Target, a DUF3310 domain-containing protein: MTSSPDYKYNEGALIKELQSYIDSTYGEHYSQNKYQATEFIIDGGHGEGFCIGNILKYAQRYGKKDGYNRKDLLKVLHYAIIALHVHDLREYEKEQFDLFCS

Starting design, a 77-residue minibinder: MTIAEAIRELIELFESGELSVDKVGELIVELVRDNGGKVDEFLYELLQIMSDAQDDLSPESSREMARRVMELVDRAQ

Folding the sequences together gives this model.
């Protein structure tokens, strides 16, 4: 049985914090509208630009608006996770298209 | 009426106090869904503005949302 790595930067706890942050956004009424809008944006082919644009927005805000706000970094990480999802969707669609054409 | 005309009306109702920011967001999503879920350049910009406002729910952010949406609608017409 392998143990967890000896994390040097508290990665295990920070990943758990990130998951708790993301989970907390799903129960609110206005967040449901935001996520439905995000799905429309992704389905419309704008997903990469939307996610990368928001990563840049919140990275640029960190240390400027309201100082060094932890929530800006959590938003960067959240949009990066969504960007991974968008990336995986593109790869899946490319794989299905290649299978159809073969 | 056009989608841009419908959006202008929603913002006017928001500015008059008849709609909340949450209700505007809900109605925009419903309008996109009723249009078959198609997101052209205008709707993409609109959804980006709404996303910015929903990330920072303050009176100042809501007024900025209204200003940006009206500028977008004016350009589309």
């Amino acid at each position: 049985m392998t143990s967890s790595p000896d994390y040097k930067y508290n990665e295990g706890a920070l990943i758990k914090e990130l998951q708790s942050y993301i989970d907390s956004t799903y129960g609110e009424h206005y967040s449901q509208n935001k996520y439905q809008a995000t799905e429309f944006i992704i389905d419309g082919g704008h997903g990469e630009g939307f996610c990368i644009g928001n990563i840049l927005k919140y990275a640029q805000r960190y240390g400027k608006k309201d100082g060094y706000n932890r929530k800006d970094l959590l938003k960067v990480l959240h949009y990066a996770i969504i960007a991974l999802h968008v990336h995986d969707l593109r790869e899946y669609e490319k794989e299905q298209f290649d299978l159809f054409c073969s | 009426m056009t989608i841009a005309e419908a959006i202008r009306e929603l913002i006017e109702l928001f500015e008059s106090g008849e709609l909340s920011v949450d209700k505007v967001g809900e109605l925009i999503v419903e309008l996109v869904r009723d249009n078959g879920g198609k997101v052209d350049e205008f709707l993409y910009e609109l959804l980006q503005i709404m996303s910015d406002a929903q990330d920072d729910l303050s009176p100042e952010s809501s007024r900025e949302m209204a200003r940006r949406v009206m500028e977008l609608v004016d350009r589309a017409q």

The site is mostly helical. It includes the target's nonpolar A37, F40, I41 and F50, the rings of Y30, H46, Y58 and Y79, and the positively charged K34, K57, R61 and K75. The binder meets it with helices 2 and 3 and nearby loops. All structures and binding effects here are computed and await experimental confirmation.

Substitutions are always in the binder, and each mutant is compared with the baseline, the best design so far.

Does Q54A damage binding? Prediction: It doesn't; binding improves.

On helix 3, glutamine lies against the target's Y30 and K34, while alanine keeps only K34. Nearby contacts shift: binder L47 reaches target A37, but binder D55 and D56 lose salt bridges. A small side chain may let the helix settle more comfortably. This mutant becomes the baseline.

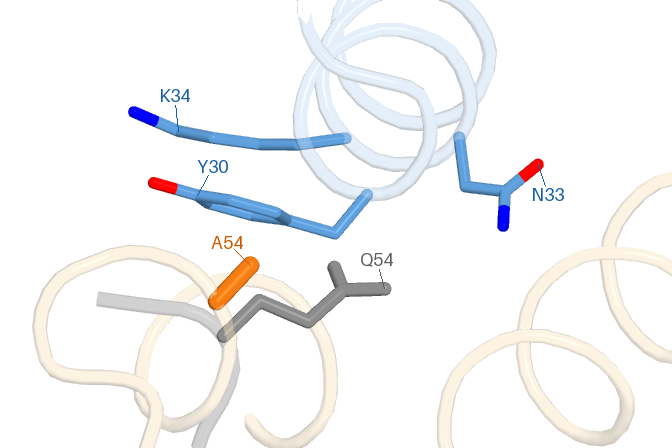
Q54A beside Y30, N33 and K34, with the old side chain gray, the new one orange and target residues blue. Dashes in these pictures mark polar contacts in a single prediction; a bond that most other predictions lack is treated as absent in the text.

Do V29L and L57P together reduce affinity? Prediction: No, they raise it.

Valine 29, on helix 2, touches target Q36; the longer leucine also reaches N33, A37 and F40. In the loop, proline preserves leucine's contact with target Y30. Broader packing at 29 is a plausible cause, though the pair shares the credit. Both are carried forward.

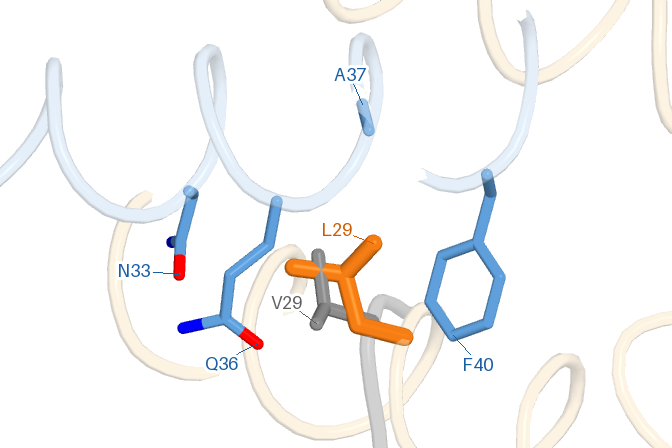
V29L with target N33, Q36, A37 and F40.

Would E12R be expected to raise or lower binding? Prediction: Neither; it likely stays about the same.

Neither side chain at this helix 1 position makes lasting contact with the target, which probably explains why reversing the charge matters so little. The baseline stands.

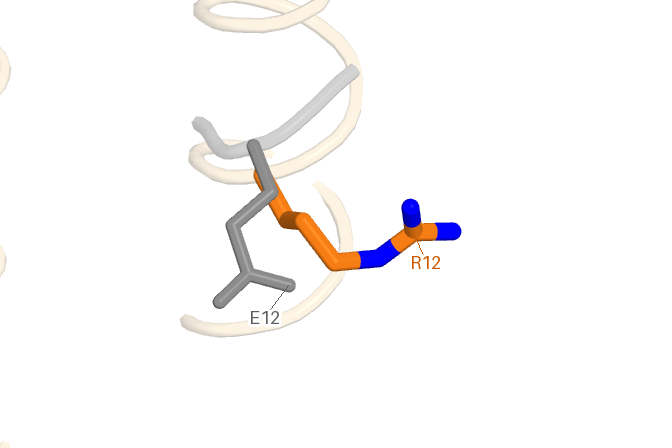
E12R, with no target residue close enough to draw.

Which binds more strongly, Q48L or the baseline? Prediction: The baseline does.

Glutamine and leucine both rest against target F50 from helix 3, so the greasier residue finds no new partner. Meanwhile, binder Y44 loses its hydrogen bond to the F50 backbone, which may contribute. Q48 stays.

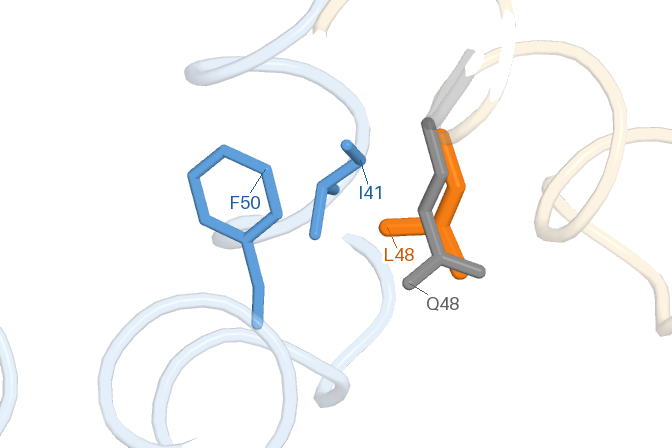
Q48L with target I41 and F50.

Would L29T be a gain or a loss for binding? Prediction: A loss.

Threonine retains target Q36 but gives up N33, A37 and F40, and binder R33 also slips off F40. Like the original valine, it seems too short to cover this patch. Leucine remains.

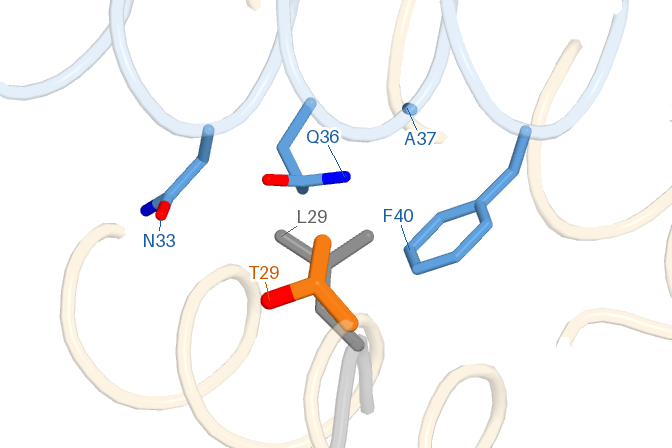
L29T with target N33, Q36, A37 and F40.

Up, down or flat: binding after E26S with Y44W? Prediction: Far down.

On helix 2, serine turns a glancing contact with target N33 into a hydrogen bond. On helix 3, tryptophan still meets target I41, H46 and F50, but loses tyrosine's hydrogen bond to the F50 backbone. The larger ring may fit poorly, although neither substitution is tested alone. Both are dropped.

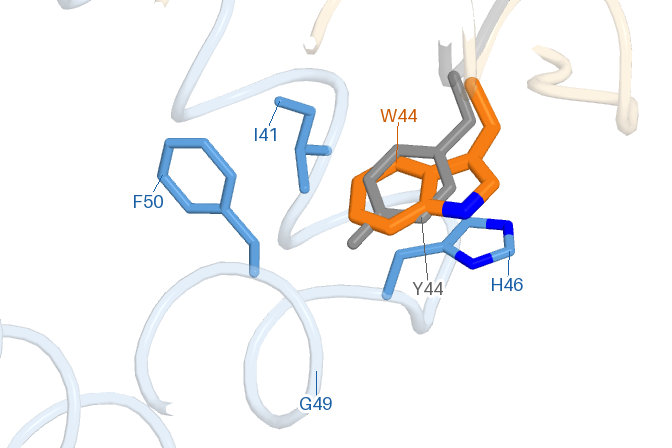
Y44W with target I41, H46, G49 and F50.

Does V39Y harm binding? Prediction: It does; binding suffers.

This loop valine nestles against target F40 and H46, with a backbone hydrogen bond to H46. Tyrosine keeps F40 but trades H46 for D43 and G44, and binder Y44 loses its hydrogen bond to F50. The ring may be too bulky for the loop to sit as before. Valine is kept.

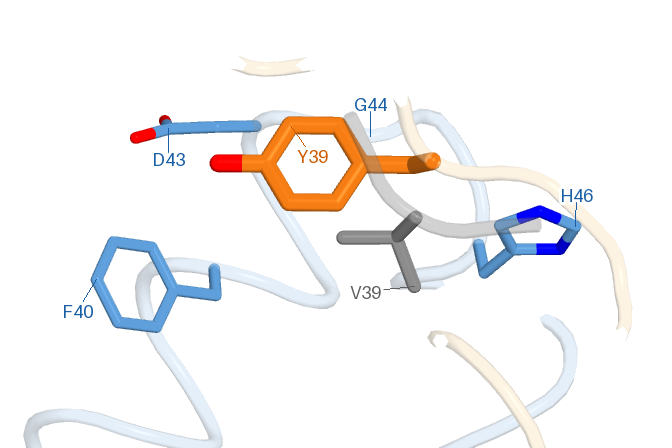
V39Y with target F40, D43, G44 and H46.

Does S16A reduce affinity? Prediction: No, it leaves it about as is.

Serine and alanine at this helix 1 position both lack a steady target partner, so removing the hydroxyl appears to cost little. The baseline is unchanged.

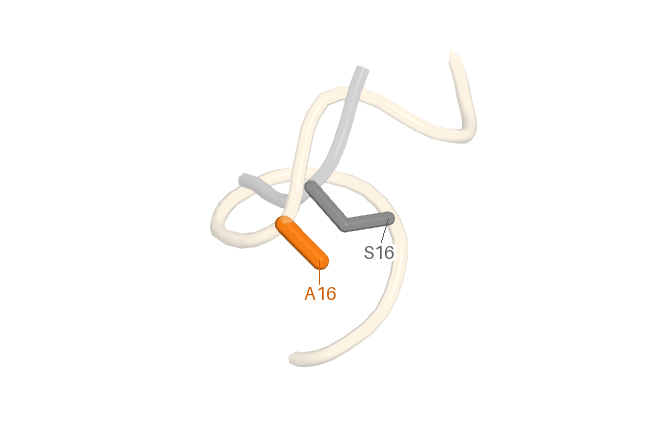
S16A, with no target residue in drawing range.

Would R33A plus L47K raise or lower binding? Prediction: Lower it sharply, most likely.

In the baseline, R33 on helix 2 hydrogen-bonds to target Q36 and leans on F40, while L47 on helix 3 covers target A37 and I41. The mutant cannot be placed reliably, so its contacts are unknown. Removing arginine's reach or putting a charge against a nonpolar patch could each be responsible. Neither is kept.

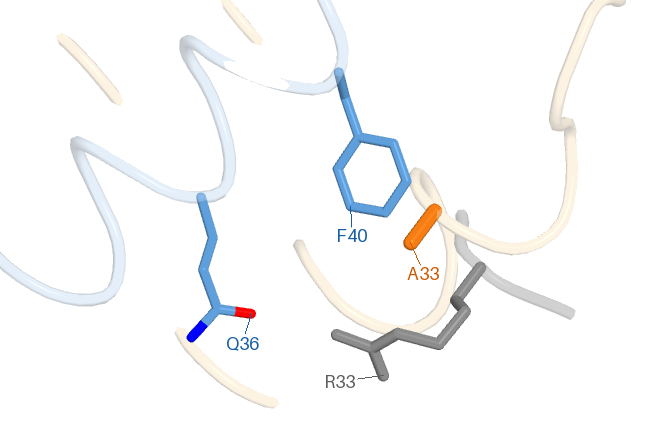
R33A with target Q36 and F40, the mutant laid onto the baseline's pose.

How does S62A rank against the baseline for binding? Prediction: They look equivalent.

Neither residue at this helix 4 position engages the target steadily. Binder D22 and D55 lose some packing against target Y30 and Y79, respectively, at no evident cost. Serine stays.

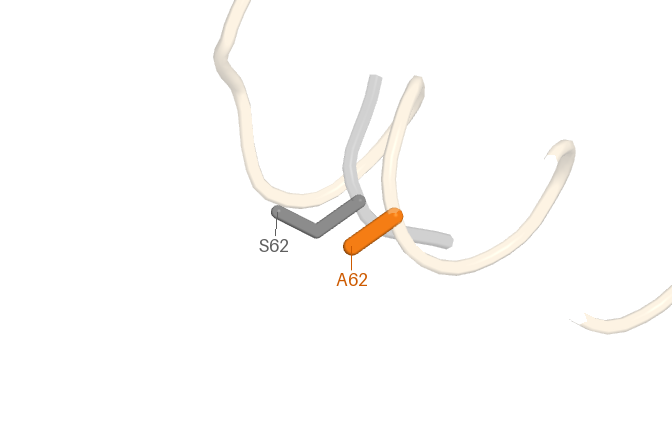
S62A, with no target residue near enough to show.

Would L47Q with D52E be a gain or a loss for binding? Prediction: A large loss.

These helix 3 substitutions put a polar amide where leucine covers target A37 and I41, and lengthen the acid that pairs with target K57. No dependable binding arrangement emerges. Both mutants that make position 47 polar fare badly, suggesting a need for nonpolar character, but each carries another substitution. The baseline holds.

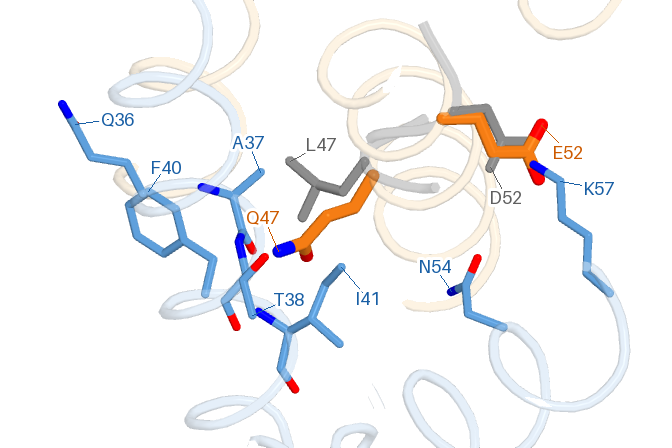
L47Q and D52E with target Q36, A37, T38, F40, I41, N54 and K57, laid onto the baseline's pose.

Up, down or flat: binding after V39I? Prediction: Flat.

Isoleucine keeps target F40 and H46 and adds G44, though the backbone hydrogen bond to H46 disappears. Unlike tyrosine, a modestly larger branched residue seems to fit this loop. With no clear gain, valine remains.

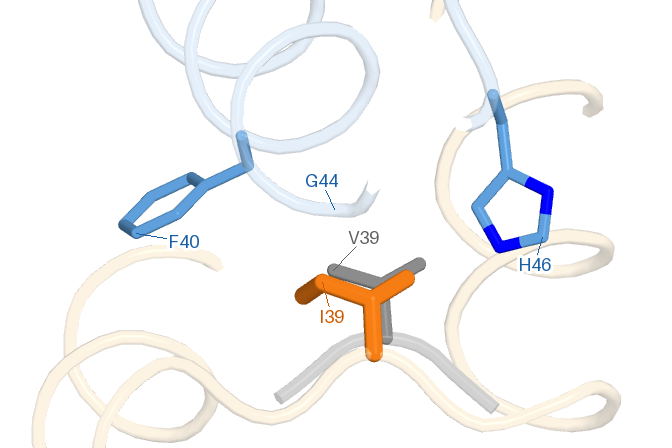
V39I with target F40, G44 and H46.

Does S51V damage binding? Prediction: It doesn't; binding improves.

Serine on helix 3 touches target F50 and hydrogen-bonds to Y79. Valine gives up that bond but contacts both F50 and K34. Lysine's long hydrocarbon stem can support nonpolar packing, so a compact hydrophobic residue may suit this space. This mutant is the new baseline.

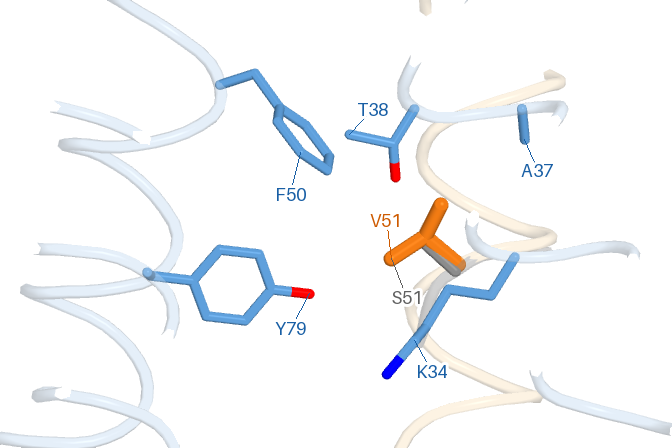
S51V with target K34, A37, T38, F50 and Y79.

Does V51Y reduce affinity? Prediction: Yes, greatly.

Tyrosine keeps target K34 and F50, and adds packing and a hydrogen bond with Y79. Binder D55 and D56 even regain salt bridges to target K75 and K65. These contacts do not explain the drop; the ring may simply crowd a space suited to valine. V51 is retained.

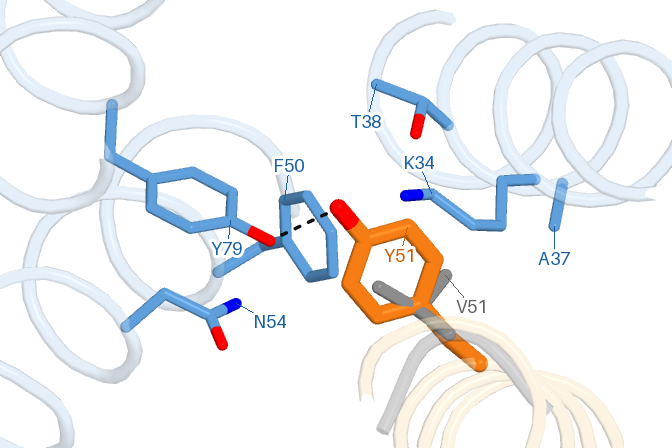
V51Y with target K34, A37, T38, F50, N54 and Y79.

Would D55L raise or lower binding? Prediction: Lower it, most likely.

Aspartate on helix 3 forms a salt bridge with target K34 and hydrogen bonds with Y58 and Y79. Leucine still touches these residues and keeps a backbone hydrogen bond to K75, but its side chain cannot make the polar links. Packing alone seems a poor replacement, and D55 stays.

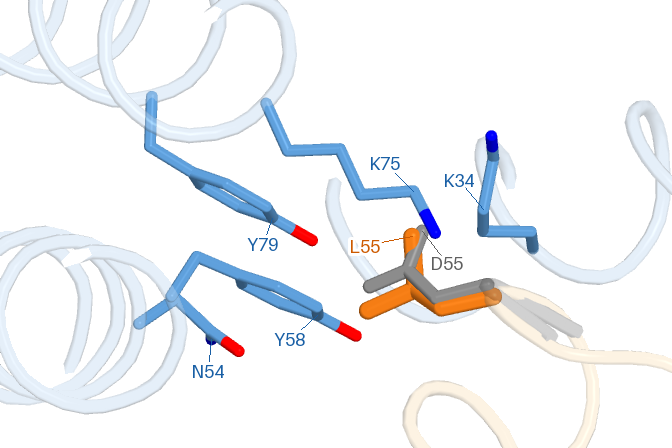
D55L with target K34, N54, Y58, K75 and Y79.

Which binds more strongly, E26N or the baseline? Prediction: Neither; they look alike.

Glutamate only grazes target H29 and N33, and asparagine grazes just N33. Binder D22 gains a hydrogen bond to H29 without evident benefit. Position 26 appears peripheral, and the baseline stands.

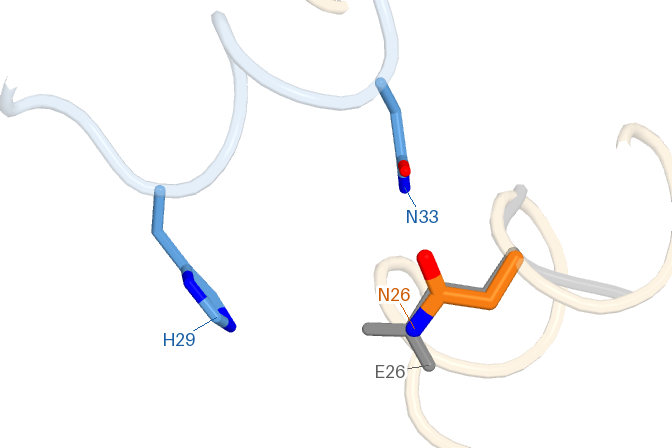
E26N with target H29 and N33.

Would Y44L with P57L be a gain or a loss for binding? Prediction: Neither one.

Leucine 44 keeps target I41 and H46 but loses both packing and hydrogen bonding with F50. Leucine 57 meets target Y30, as proline does. Binder Q48 gains a hydrogen bond to target N54, perhaps compensating. The Y44 hydrogen bond therefore seems dispensable in this setting, so its loss may not fully explain the earlier declines. Neither substitution is adopted.

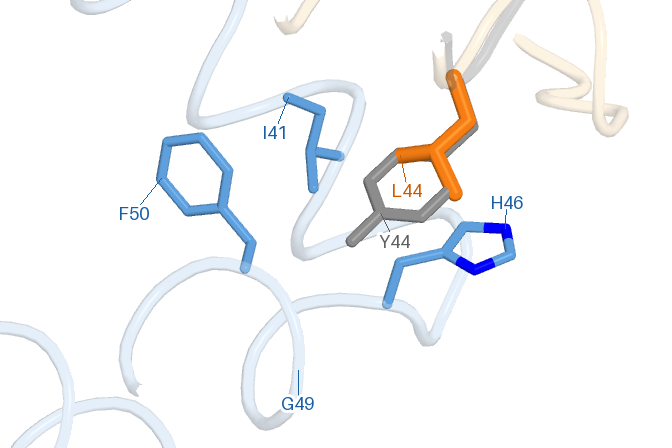
Y44L with target I41, H46, G49 and F50.

The best design overall carries V29L, S51V, Q54A and L57P. It is predicted to bind far better than the start, with a confidently modelled interface.

Final design: MTIAEAIRELIELFESGELSVDKVGELILELVRDNGGKVDEFLYELLQIMVDAADDPSPESSREMARRVMELVDRAQ

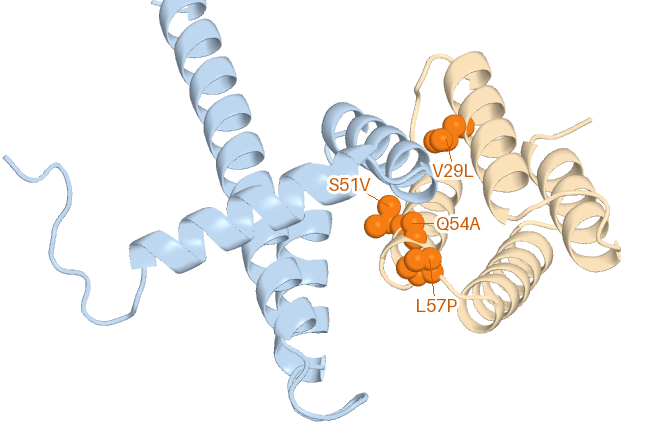
The final complex, with the target pale blue, the binder pale orange and side chains that differ from the start as orange spheres.

The predictions favor well-sized nonpolar side chains over the target's A37, F40, I41 and F50. On the binder, that means leucine at 29, valine or isoleucine at 39, valine at 51 and probably leucine at 47, with a small alanine at 54 beside target K34. Tyrosine serves at 44, and leucine is tolerated there alongside P57L.

Polar contacts complete the modelled interface. Aspartate is favored at 55, facing target K34, Y58 and Y79. Binder R33, D52 and D56 pair with target Q36, K57 and R61, though their individual worth is untested.

The predictions discourage tyrosine at 39 or 51, threonine at 29 and leucine at 48 or 55. Paired substitutions also cast doubt on tryptophan at 44 and polar residues at 47. The changes tried at 12, 16 and 62, away from the interface, offer no predicted gain.